# Fitting an antibody to a thioredoxin domain

How does an antibody hold a surface where acidic and basic side chains crowd around exposed hydrophobic ones? Covering the greasy parts means stripping water from nearby charges, which then need new partners. This site on a thioredoxin domain-containing protein from Pseudomonadota poses that problem.

Target: MPEIVVSDLSQLETAINESPAVLAYFSGPNCNVCKVVKPKILELLKSQFPQMDLYYVDCDALPQAASQYGVLSIPAVALFFDRKETKRLVRTFSIGELEQAISRPYELLFTD

Starting antibody Fv: VH: QVQLQQSGADLVRPGASVKLSCTASGFSISNHLMHWVKQRPEQGLEWIGRIIIALGSIKYAPKFQDKATLTADTSSNTAYLQLSSLTSEDTAVYYCGRNLFFLSWGQGTTLTVSS VL: DIVMTQSQKLMSTSVGDRVSITCKASQIVRTYLAWYQQKPGQSPKPLIYLATTRHTGVPDRFTGSGSGTDFTLTINNVQSDDLADYFCLQGYSDPATFGAGTKLELK

Predicted complex (target, then binder):
Amino acid sequence: MPEIVVSDLSQLETAINESPAVLAYFSGPNCNVCKVVKPKILELLKSQFPQMDLYYVDCDALPQAASQYGVLSIPAVALFFDRKETKRLVRTFSIGELEQAISRPYELLFTD
Amino acid sequence: QVQLQQSGADLVRPGASVKLSCTASGFSISNHLMHWVKQRPEQGLEWIGRIIIALGSIKYAPKFQDKATLTADTSSNTAYLQLSSLTSEDTAVYYCGRNLFFLSWGQGTTLTVSS
Amino acid sequence: DIVMTQSQKLMSTSVGDRVSITCKASQIVRTYLAWYQQKPGQSPKPLIYLATTRHTGVPDRFTGSGSGTDFTLTINNVQSDDLADYFCLQGYSDPATFGAGTKLELK
């Protein structure tokens, strides 16, 4: 369950099309809320959803991410299961909301 | 308990189509990922595709894109595999499975296409 | 497509031995790897999923290990009932792909 820092958007596109479960985290180096939220997301994935990858997108380094993925403000999380975006959470979301958004589609893919 | 009951063996002629069924008990197919695979002695197991009703997702392996059609009927809790334009290469045992890792398998359906 | 290679097609062993069956993926599949046992005339039986997790009812003598590209199924204290074909599956990238199998036979 690694954090993957996206170096170009083709890397994220490939991940979405290949991996069964992807969390795209849209952030920036000058976003203090984003810095607080990221370690909480990583701990959630490590403890409860170890099969999900986190793809970190620095929207300052990759400004085309905003137009390509419709990211209007940060932090934003986009969830992809079976190559499809299932949920998006923007700015003021709790870890509990994120957990709820992941749980059902994750169970469909990974639990017995 | 969880069971996947597949339709019985079938003998069909080349050029025909067939629709194989997989009826679930002990769970709802609307809440699970369902797969189909083909098994031949010389070629092993080949993934045909999957259907995830809850996500509105159907995916096919490229070699089966023009051969197979996956459908499901939630009212009968049954998944279907339709195979078209049958040839001798379609003679195989076909399995349905549940879960990304096939943690439940049907008993298999033997399809024979007489050439 | 990710090719799953099981380099040994046939392995001979004796009751009580330890056997290791390998599976190598042509690309990284993380831990999205499963192992199955299949006997003639039967459907595959799940043994291990997520590389290391034993499926319900599978004896402790079956263990899975590995991540990324290199995976191993180890059978400790082989029993006569373990005579079967063993397959790996990757479920990471579409299309899902299976190894060609390793037949385990007793000497």
């Amino acid at each position: 369950m690694p954090e993957i820092v996206v170096s170009d958007l083709s890397q994220l596109e490939t991940a979405i099309n290949e991996s069964p479960a992807v969390l795209a985290y849209f952030s920036g180096p000058n976003c203090n809320v984003c810095k607080v939220v990221k370690p909480k997301i990583l701990e959630l994935l490590k403890s409860q959803f170890p099969q999900m990858d986190l793809y970190y997108v620095d929207c300052d380094a990759l400004p085309q991410a905003a137009s390509q993925y419709g990211v209007l403000s940060i932090p934003a999380v986009a969830l992809f299961f079976d190559r499809k975006e299932t949920k998006r959470l923007v700015r003021t979301f709790s870890i509990g909301e994120l957990e709820q958004a992941i749980s059902r589609p994750y169970e469909l893919l990974f639990t017995d | 308990q969880v069971q996947l009951q597949q339709s019985g063996a079938d003998l069909v002629r080349p050029g025909a189509s067939v629709k194989l069924s997989c009826t679930a008990s002990g769970f709802s197919i609307s809440n699970h990922l369902m797969h189909w695979v083909k098994q031949r002695p010389e070629q092993g197991l080949e993934w045909i595709g999957r259907i995830i009703i809850a996500l509105g997702s159907i995916k096919y392996a490229p070699k089966f894109q023009d051969k197979a059609t996956l459908t499901a009927d939630t009212s009968s809790n049954t998944a279907y595999l339709q195979l078209s334009s049958l040839t001798s290469e379609d003679t195989a045992v076909y399995y349905c499975g549940r879960n990304l890792f096939f943690l439940s398998w049907g008993q298999g359906t033997t399809l024979t296409v007489s050439s | 497509d990710i090719v799953m290679t099981q380099s040994q097609k046939l392995m001979s062993t004796s009751v009580g031995d330890r056997v290791s069956i390998t599976c190598k993926a042509s690309q990284i599949v993380r831990t999205y790897l499963a192992w199955y046992q299949q006997k003639p005339g039967q459907s595959p039986k799940p043994l291990i999923y997520l590389a290391t997790t034993r499926h319900t009812g599978v004896p402790d003598r079956f263990t899975g290990s590995g991540s990324g590209t290199d995976f191993t199924l180890t059978i400790n204290n082989v029993q006569s009932d373990d005579l079967a074909d063993y397959f790996c599956l990757q479920g990471y990238s579409d299309p899902a792909t299976f190894g060609a199998g390793t037949k385990l036979e007793l000497k």

All structures and binding outcomes here come from a prediction model, not from measurement. Numbering runs sequentially along each chain, rather than by an antibody scheme. Each mutant is built from, and compared with, the incumbent, the best design so far.

## Heavy-chain L103I, light-chain S93T

Problem: Heavy-chain L103 rests against target D112, and light-chain S93 grazes target E18 and R83. After both substitutions, how well does the antibody bind?

Solution: Probably less well. The model cannot place the mutant reliably, so contacts offer no explanation. The starting design remains the incumbent.

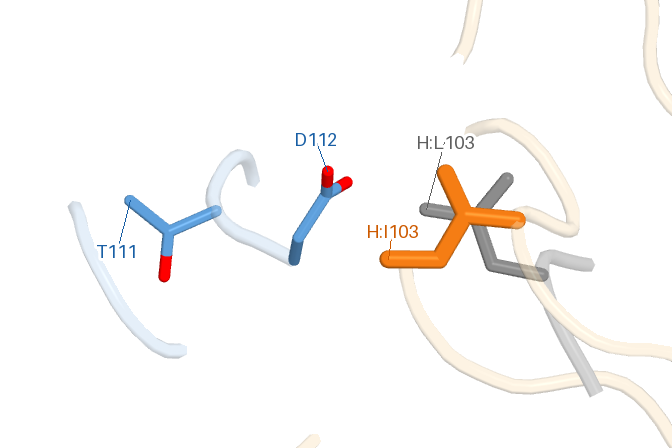
Heavy-chain L103I beside target T111 and D112, with the old side chain gray, the new one orange and target residues blue. Here and below, any dashes link polar atoms that lie close in one sampled model; only those that persist from model to model count as bonds in the text.

## Heavy-chain R50W+S57H

Problem: Heavy-chain R50 forms a salt bridge with target D82, near target R83, and S57 hydrogen-bonds to the same aspartate. Is replacing both likely to hurt?

Solution: Yes, the prediction is much worse, with no dependable pose. Two rings may be poor substitutes for a charge and a small hydroxyl around a carboxylate.

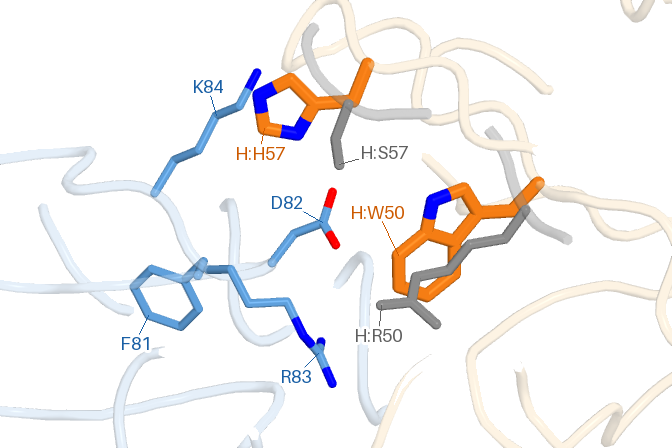
Heavy-chain R50W+S57H near target D82, R83 and K84.

## Heavy-chain A54S, light-chain G91R+D94Y

Problem: Heavy-chain A54 contacts target L108. Light-chain G91 brushes target P20, while D94 pairs with target R83. Should we prioritize this mutant?

Solution: No, predicted binding falls sharply, and the placement is uncertain. Losing a salt bridge could be responsible, as could forcing arginine into a glycine's space.

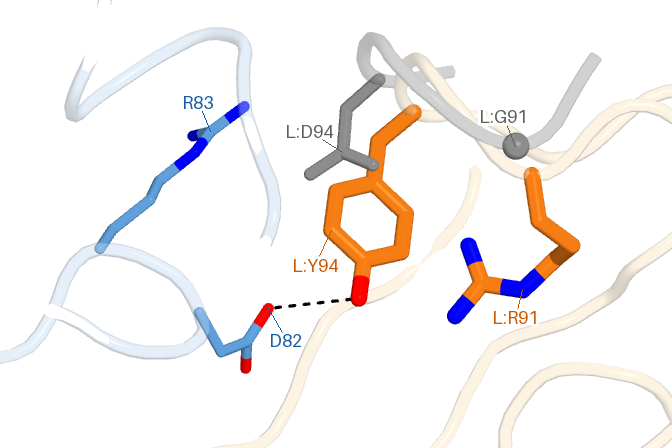
Light-chain G91R+D94Y with target D82 and R83.

## Heavy-chain L55Y, light-chain Y92F+D94G

Problem: Heavy-chain L55 lies against target F81 and L108. Light-chain Y92 covers target S19 and P20, and D94 bridges to target R83. How would binding shift?

Solution: It would likely weaken greatly, and no reliable pose emerges. Both mutants lacking light-chain D94 fare badly, suggesting that its charge matters, though neither isolates it.

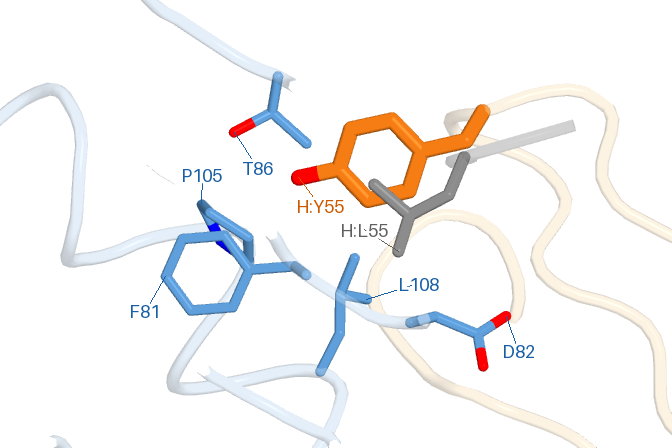
Heavy-chain L55Y among target F81, P105 and L108.

## Heavy-chain R50Y+I52T+L100S, light-chain Y92L

Problem: Heavy-chain R50 and I52 meet target D82, and L100 sits on target P20 and F110. Light-chain Y92 contacts target S19 and P20. Do these substitutions improve or spoil binding?

Solution: They are predicted to spoil it badly, leaving the pose unresolved. Giving up a salt bridge and hydrophobic surface together is a plausible cause.

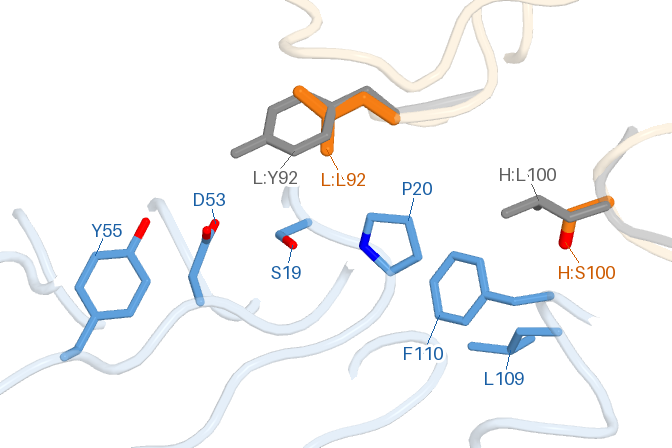
Light-chain Y92L and heavy-chain L100S, overlaid on the incumbent's pose, near target S19, P20 and F110.

## Heavy-chain L33F+S57Y, light-chain R30K+Y32Q

Problem: Heavy-chain L33 skims target L108 and L109, and S57 bonds to target D82. Light-chain R30 pairs with target D53, Y32 covers target P20 and F110, and both hydrogen-bond to the backbone of target Q51. Is affinity expected to rise?

Solution: No, a large decrease is expected. Without a trustworthy pose, we can only suspect crowding by the new heavy-chain rings or loss of the light-chain tyrosine's packing.

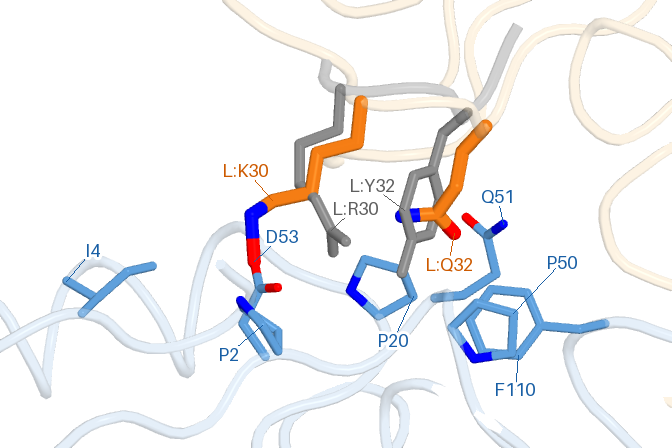
Light-chain R30K+Y32Q beside target P20, Q51, D53 and F110.

## Heavy-chain L33V+A54D, light-chain Y92N

Problem: Heavy-chain L33 hardly reaches target L108 and L109, A54 contacts target L108, and light-chain Y92 lies over target S19 and P20. How well does this mutant bind?

Solution: Probably far better, and it becomes the incumbent. Heavy-chain D54 keeps the L108 contact and adds a salt bridge to target R104, while V33 settles against target L109. Light-chain N92 makes only glancing contacts. The new charge pair is a likely contributor, though all three substitutions arrive, and carry forward, together.

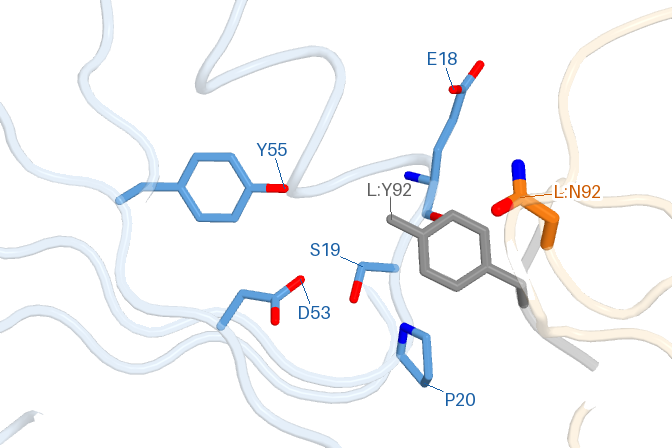
Light-chain Y92N near target E18, S19 and P20.

## Heavy-chain D54F+L100F, light-chain N92Y

Problem: Heavy-chain D54 pairs with target R104, L100 contacts target P20 and F110, and light-chain N92 skims the area around target S19. Are three aromatics likely to hurt?

Solution: Yes, considerably, by prediction. Heavy-chain F100 adds target L109 to its contacts, and light-chain Y92 regains target S19 and P20. Heavy-chain F54 lies on target P105 and L108 but cannot form the salt bridge, a loss that may outweigh the added packing.

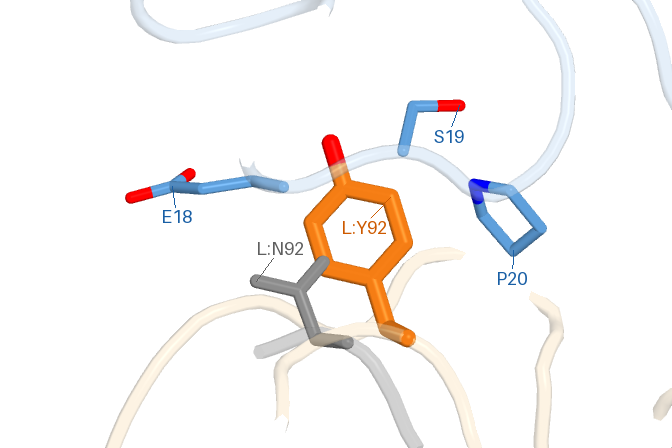
Light-chain N92Y with target E18, S19 and P20.

## Heavy-chain R50Y+S57K+R98P, light-chain H55A

Problem: Heavy-chain R50 and S57 hold target D82, while heavy-chain R98 and light-chain H55 hold target D112. Does this mutant deserve priority?

Solution: No, modelled binding drops steeply, with no settled pose. Both target aspartates lose their arginine partners, and proline may also distort the heavy-chain loop.

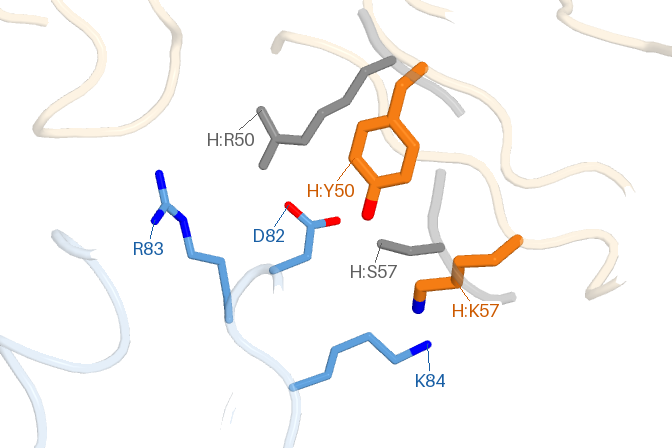
Heavy-chain R50Y+S57K, overlaid on the incumbent's pose, near target D82, R83 and K84.

## Heavy-chain S57E+R98Y

Problem: Heavy-chain S57 hydrogen-bonds to target D82, and R98 forms a salt bridge with target D112. Which way would binding move?

Solution: It would likely become much weaker. The pose is unreliable, but chemistry suggests two costs: glutamate could repel D82, and tyrosine cannot balance the charge of D112.

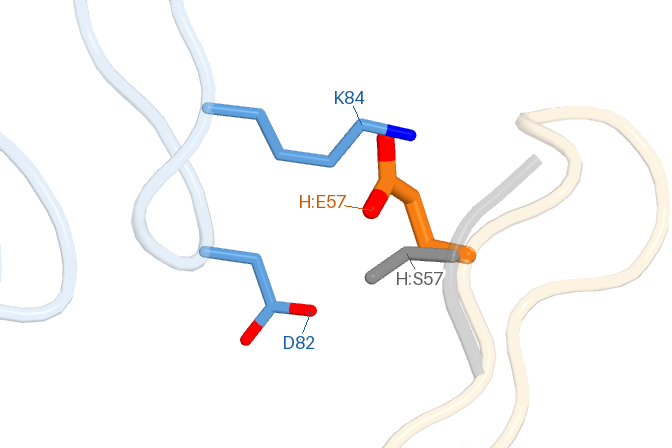
Heavy-chain S57E, overlaid on the incumbent's pose, beside target D82 and K84.

## Heavy-chain L100V+L103M, light-chain Q27E

Problem: Heavy-chain L100 contacts target P20 and F110, L103 contacts target D112, and light-chain Q27 just reaches target E18. Do these modest changes help or harm?

Solution: The prediction is severe harm, and the model finds no convincing placement. Valine may be too short for the hydrophobic patch, and glutamate may repel E18.

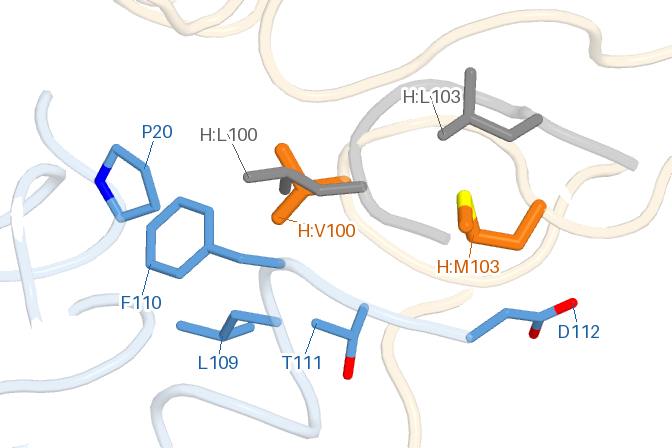
Heavy-chain L100V+L103M near target P20, F110 and D112.

## Heavy-chain H32T+G56H+N99A, light-chain S93D

Problem: Heavy-chain H32 grazes target L108, T111 and D112. Heavy-chain G56 makes a backbone hydrogen bond with target K84, and N99 bonds to the backbone of target T111. Light-chain S93 brushes target E18 and R83. Should we expect higher affinity?

Solution: No, we expect much lower. Heavy-chain H56 keeps the backbone bond, but T32 only skims target L108 and A99 has no steady partner. Light-chain D93 presses against target E18. Like charges and a lost hydrogen bond probably both contribute.

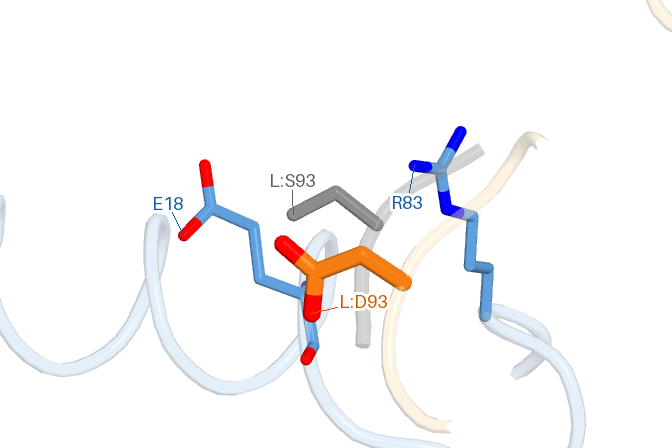
Light-chain S93D with target E18 and R83.

## Heavy-chain N31D+S57T+L100F, light-chain N92Y

Problem: Heavy-chain N31 and S57 hydrogen-bond to target R104 and D82 respectively, and L100 contacts target P20 and F110. Light-chain N92 lightly touches target E18 and S19. How does binding compare after these substitutions?

Solution: It is probably better, and all four carry into a new incumbent. Heavy-chain D31 makes a second salt bridge to target R104. T57 keeps its hydrogen bond and adds packing against target D82 and K84, while F100 gains both packing and a backbone hydrogen bond with target L109. Light-chain Y92 rests on target E18 and S19.

Heavy-chain L100F and light-chain N92Y also accompanied heavy-chain D54F, so D54F now looks the likelier cause of that earlier decline.

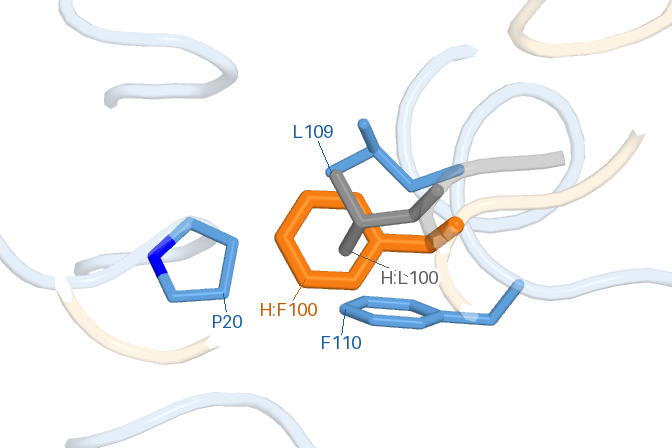
Heavy-chain L100F among target P20, L109 and F110.

## Heavy-chain H32S+D54L, light-chain S93T

Problem: Heavy-chain H32 now bonds to the backbone of target T111, D54 pairs with target R104, and light-chain S93 grazes target E18. Is this combination likely to hurt?

Solution: Yes, it likely does. Heavy-chain S32 loses T111, and L54 touches target R104 and L108 without a salt bridge. Light-chain T93 stays peripheral. Backbone bonds to target L108 and L109 also vanish, suggesting that contact alone cannot replace the polar pairings.

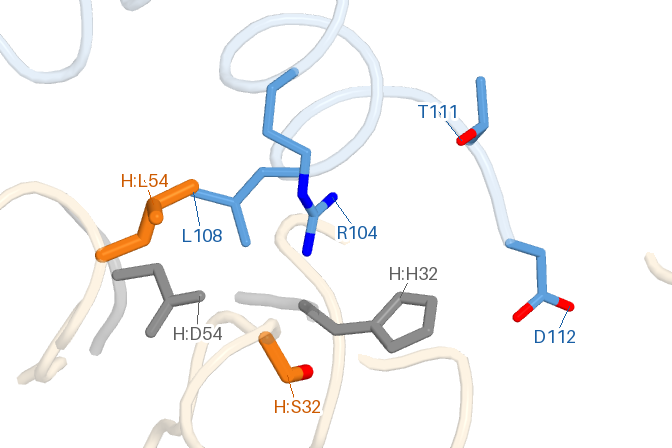
Heavy-chain H32S+D54L near target R104, L108 and T111.

## Heavy-chain D54K+K59E

Problem: Heavy-chain D54 pairs with target R104, and K59 lies against target D82. Should a double charge reversal be a priority?

Solution: No, predicted binding falls a long way. Heavy-chain K54 faces positive R104, E59 faces negative D82, and heavy-chain D31 loses its salt bridge too. Repulsion is the likely reason.

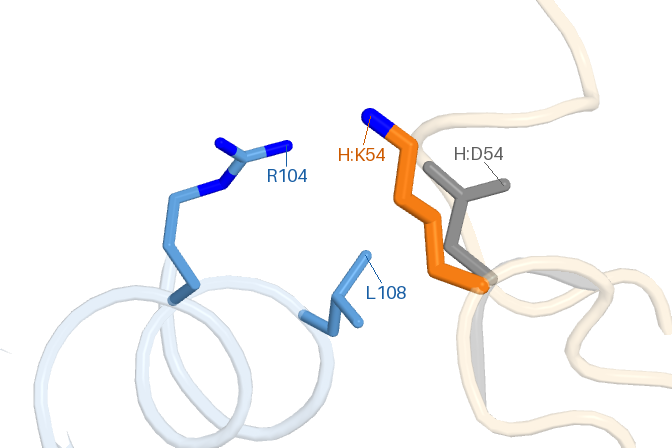
Heavy-chain D54K beside target R104 and L108.

## Heavy-chain R50K, light-chain Y92I

Problem: Heavy-chain R50 bridges to target D82, and light-chain Y92 rests on target E18 and S19. What would these substitutions do to binding?

Solution: They would likely weaken it greatly. Heavy-chain K50 keeps the salt bridge, but light-chain I92 scarcely reaches the target, and heavy-chain L55 loses target F81 and P105. An earlier incumbent managed with asparagine at light-chain 92, so losing the ring may not explain everything. Lysine's different geometry could matter too.

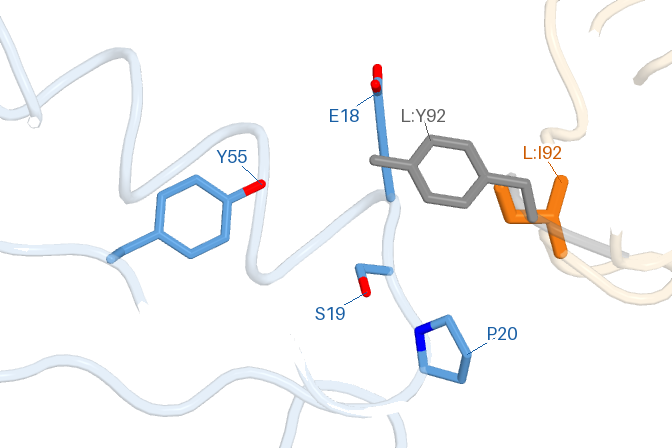
Light-chain Y92I near target E18, S19 and P20.

## Heavy-chain R98K, light-chain Y32L+S93G

Problem: Heavy-chain R98 pairs with target D112. Light-chain Y32 covers target P20 and F110 and bonds to the backbone of target Q51, while S93 brushes target E18. Does the trio improve or spoil binding?

Solution: In the model, it spoils it. Heavy-chain K98 retains the salt bridge, and light-chain G93 remains marginal. Light-chain L32 still packs but has no hydroxyl to bond with Q51. That loss may contribute, along with heavy-chain H32 releasing target T111.

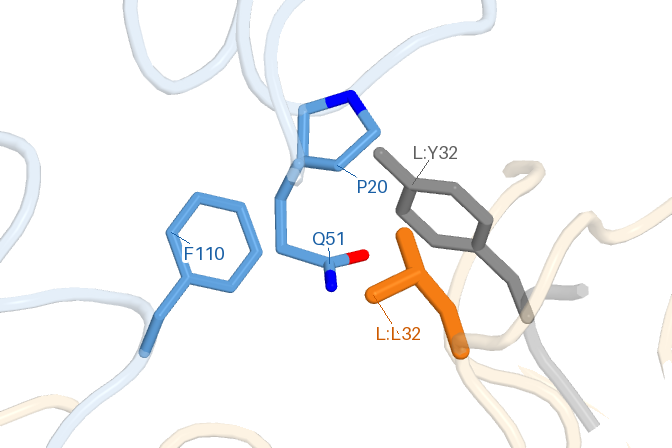
Light-chain Y32L with target P20, Q51 and F110.

## Light-chain T31N+S93T

Problem: Light-chain T31 has no steady partner in the incumbent, and S93 grazes target E18. Is affinity expected to increase?

Solution: Yes, an increase is expected, and both substitutions are kept. Light-chain N31 hydrogen-bonds to target Q51, while light-chain Y32 and Y92 gain contacts with target Q51 and P20 respectively. T93 remains peripheral and has appeared in two weaker mutants, so the asparagine is the likelier contributor, although it is never tested alone.

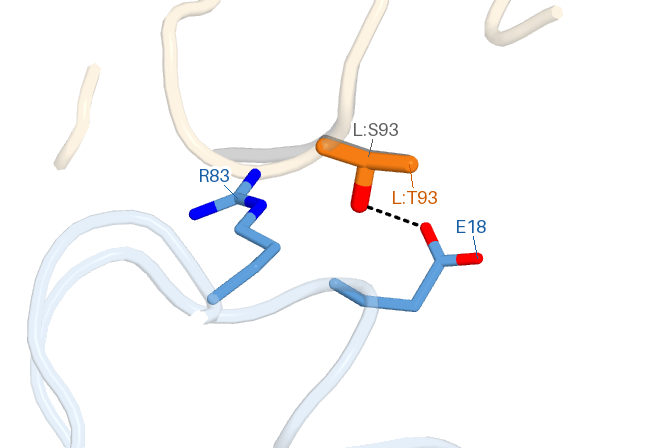
Light-chain S93T beside target E18 and R83.

## What this target wants

That last mutant is the best overall, with a confidently modelled interface and predicted binding far better than the start. It carries heavy-chain N31D+L33V+A54D+S57T+L100F and light-chain T31N+S93T.

Final design: VH: QVQLQQSGADLVRPGASVKLSCTASGFSISDHVMHWVKQRPEQGLEWIGRIIIDLGTIKYAPKFQDKATLTADTSSNTAYLQLSSLTSEDTAVYYCGRNFFFLSWGQGTTLTVSS VL: DIVMTQSQKLMSTSVGDRVSITCKASQIVRNYLAWYQQKPGQSPKPLIYLATTRHTGVPDRFTGSGSGTDFTLTINNVQSDDLADYFCLQGYTDPATFGAGTKLELK

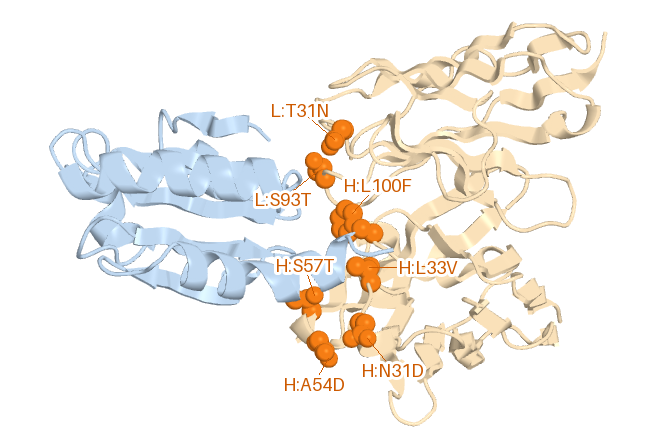
The final complex, with the target pale blue, the antibody pale orange and side chains that differ from the start as orange spheres.

The predictions favor opposite charges at the target's charged residues. Target R104 takes aspartates at heavy-chain 31 and 54, while target D82 and D112 take arginines at heavy-chain 50 and 98. Light-chain R30 answers target D53, and light-chain D94 answers target R83.

For the target's hydrophobic residues, they favor phenylalanine at heavy-chain 100 over P20, L109 and F110, valine at heavy-chain 33 against L109, and leucine at heavy-chain 55 against F81, P105 and L108. Tyrosines at light-chain 32 and 92 combine packing with hydrogen bonding. Neutral polar groups complete the fit: heavy-chain T57 at target D82, heavy-chain H32 and N99 at the backbone of target T111, and light-chain N31 at target Q51.

They disfavor trading salt bridges for hydrophobic bulk, shrinking heavy-chain 100, and bringing new like charges up to target R104, D82 or E18. Because every mutant combines substitutions, each preference at a single position remains an inference.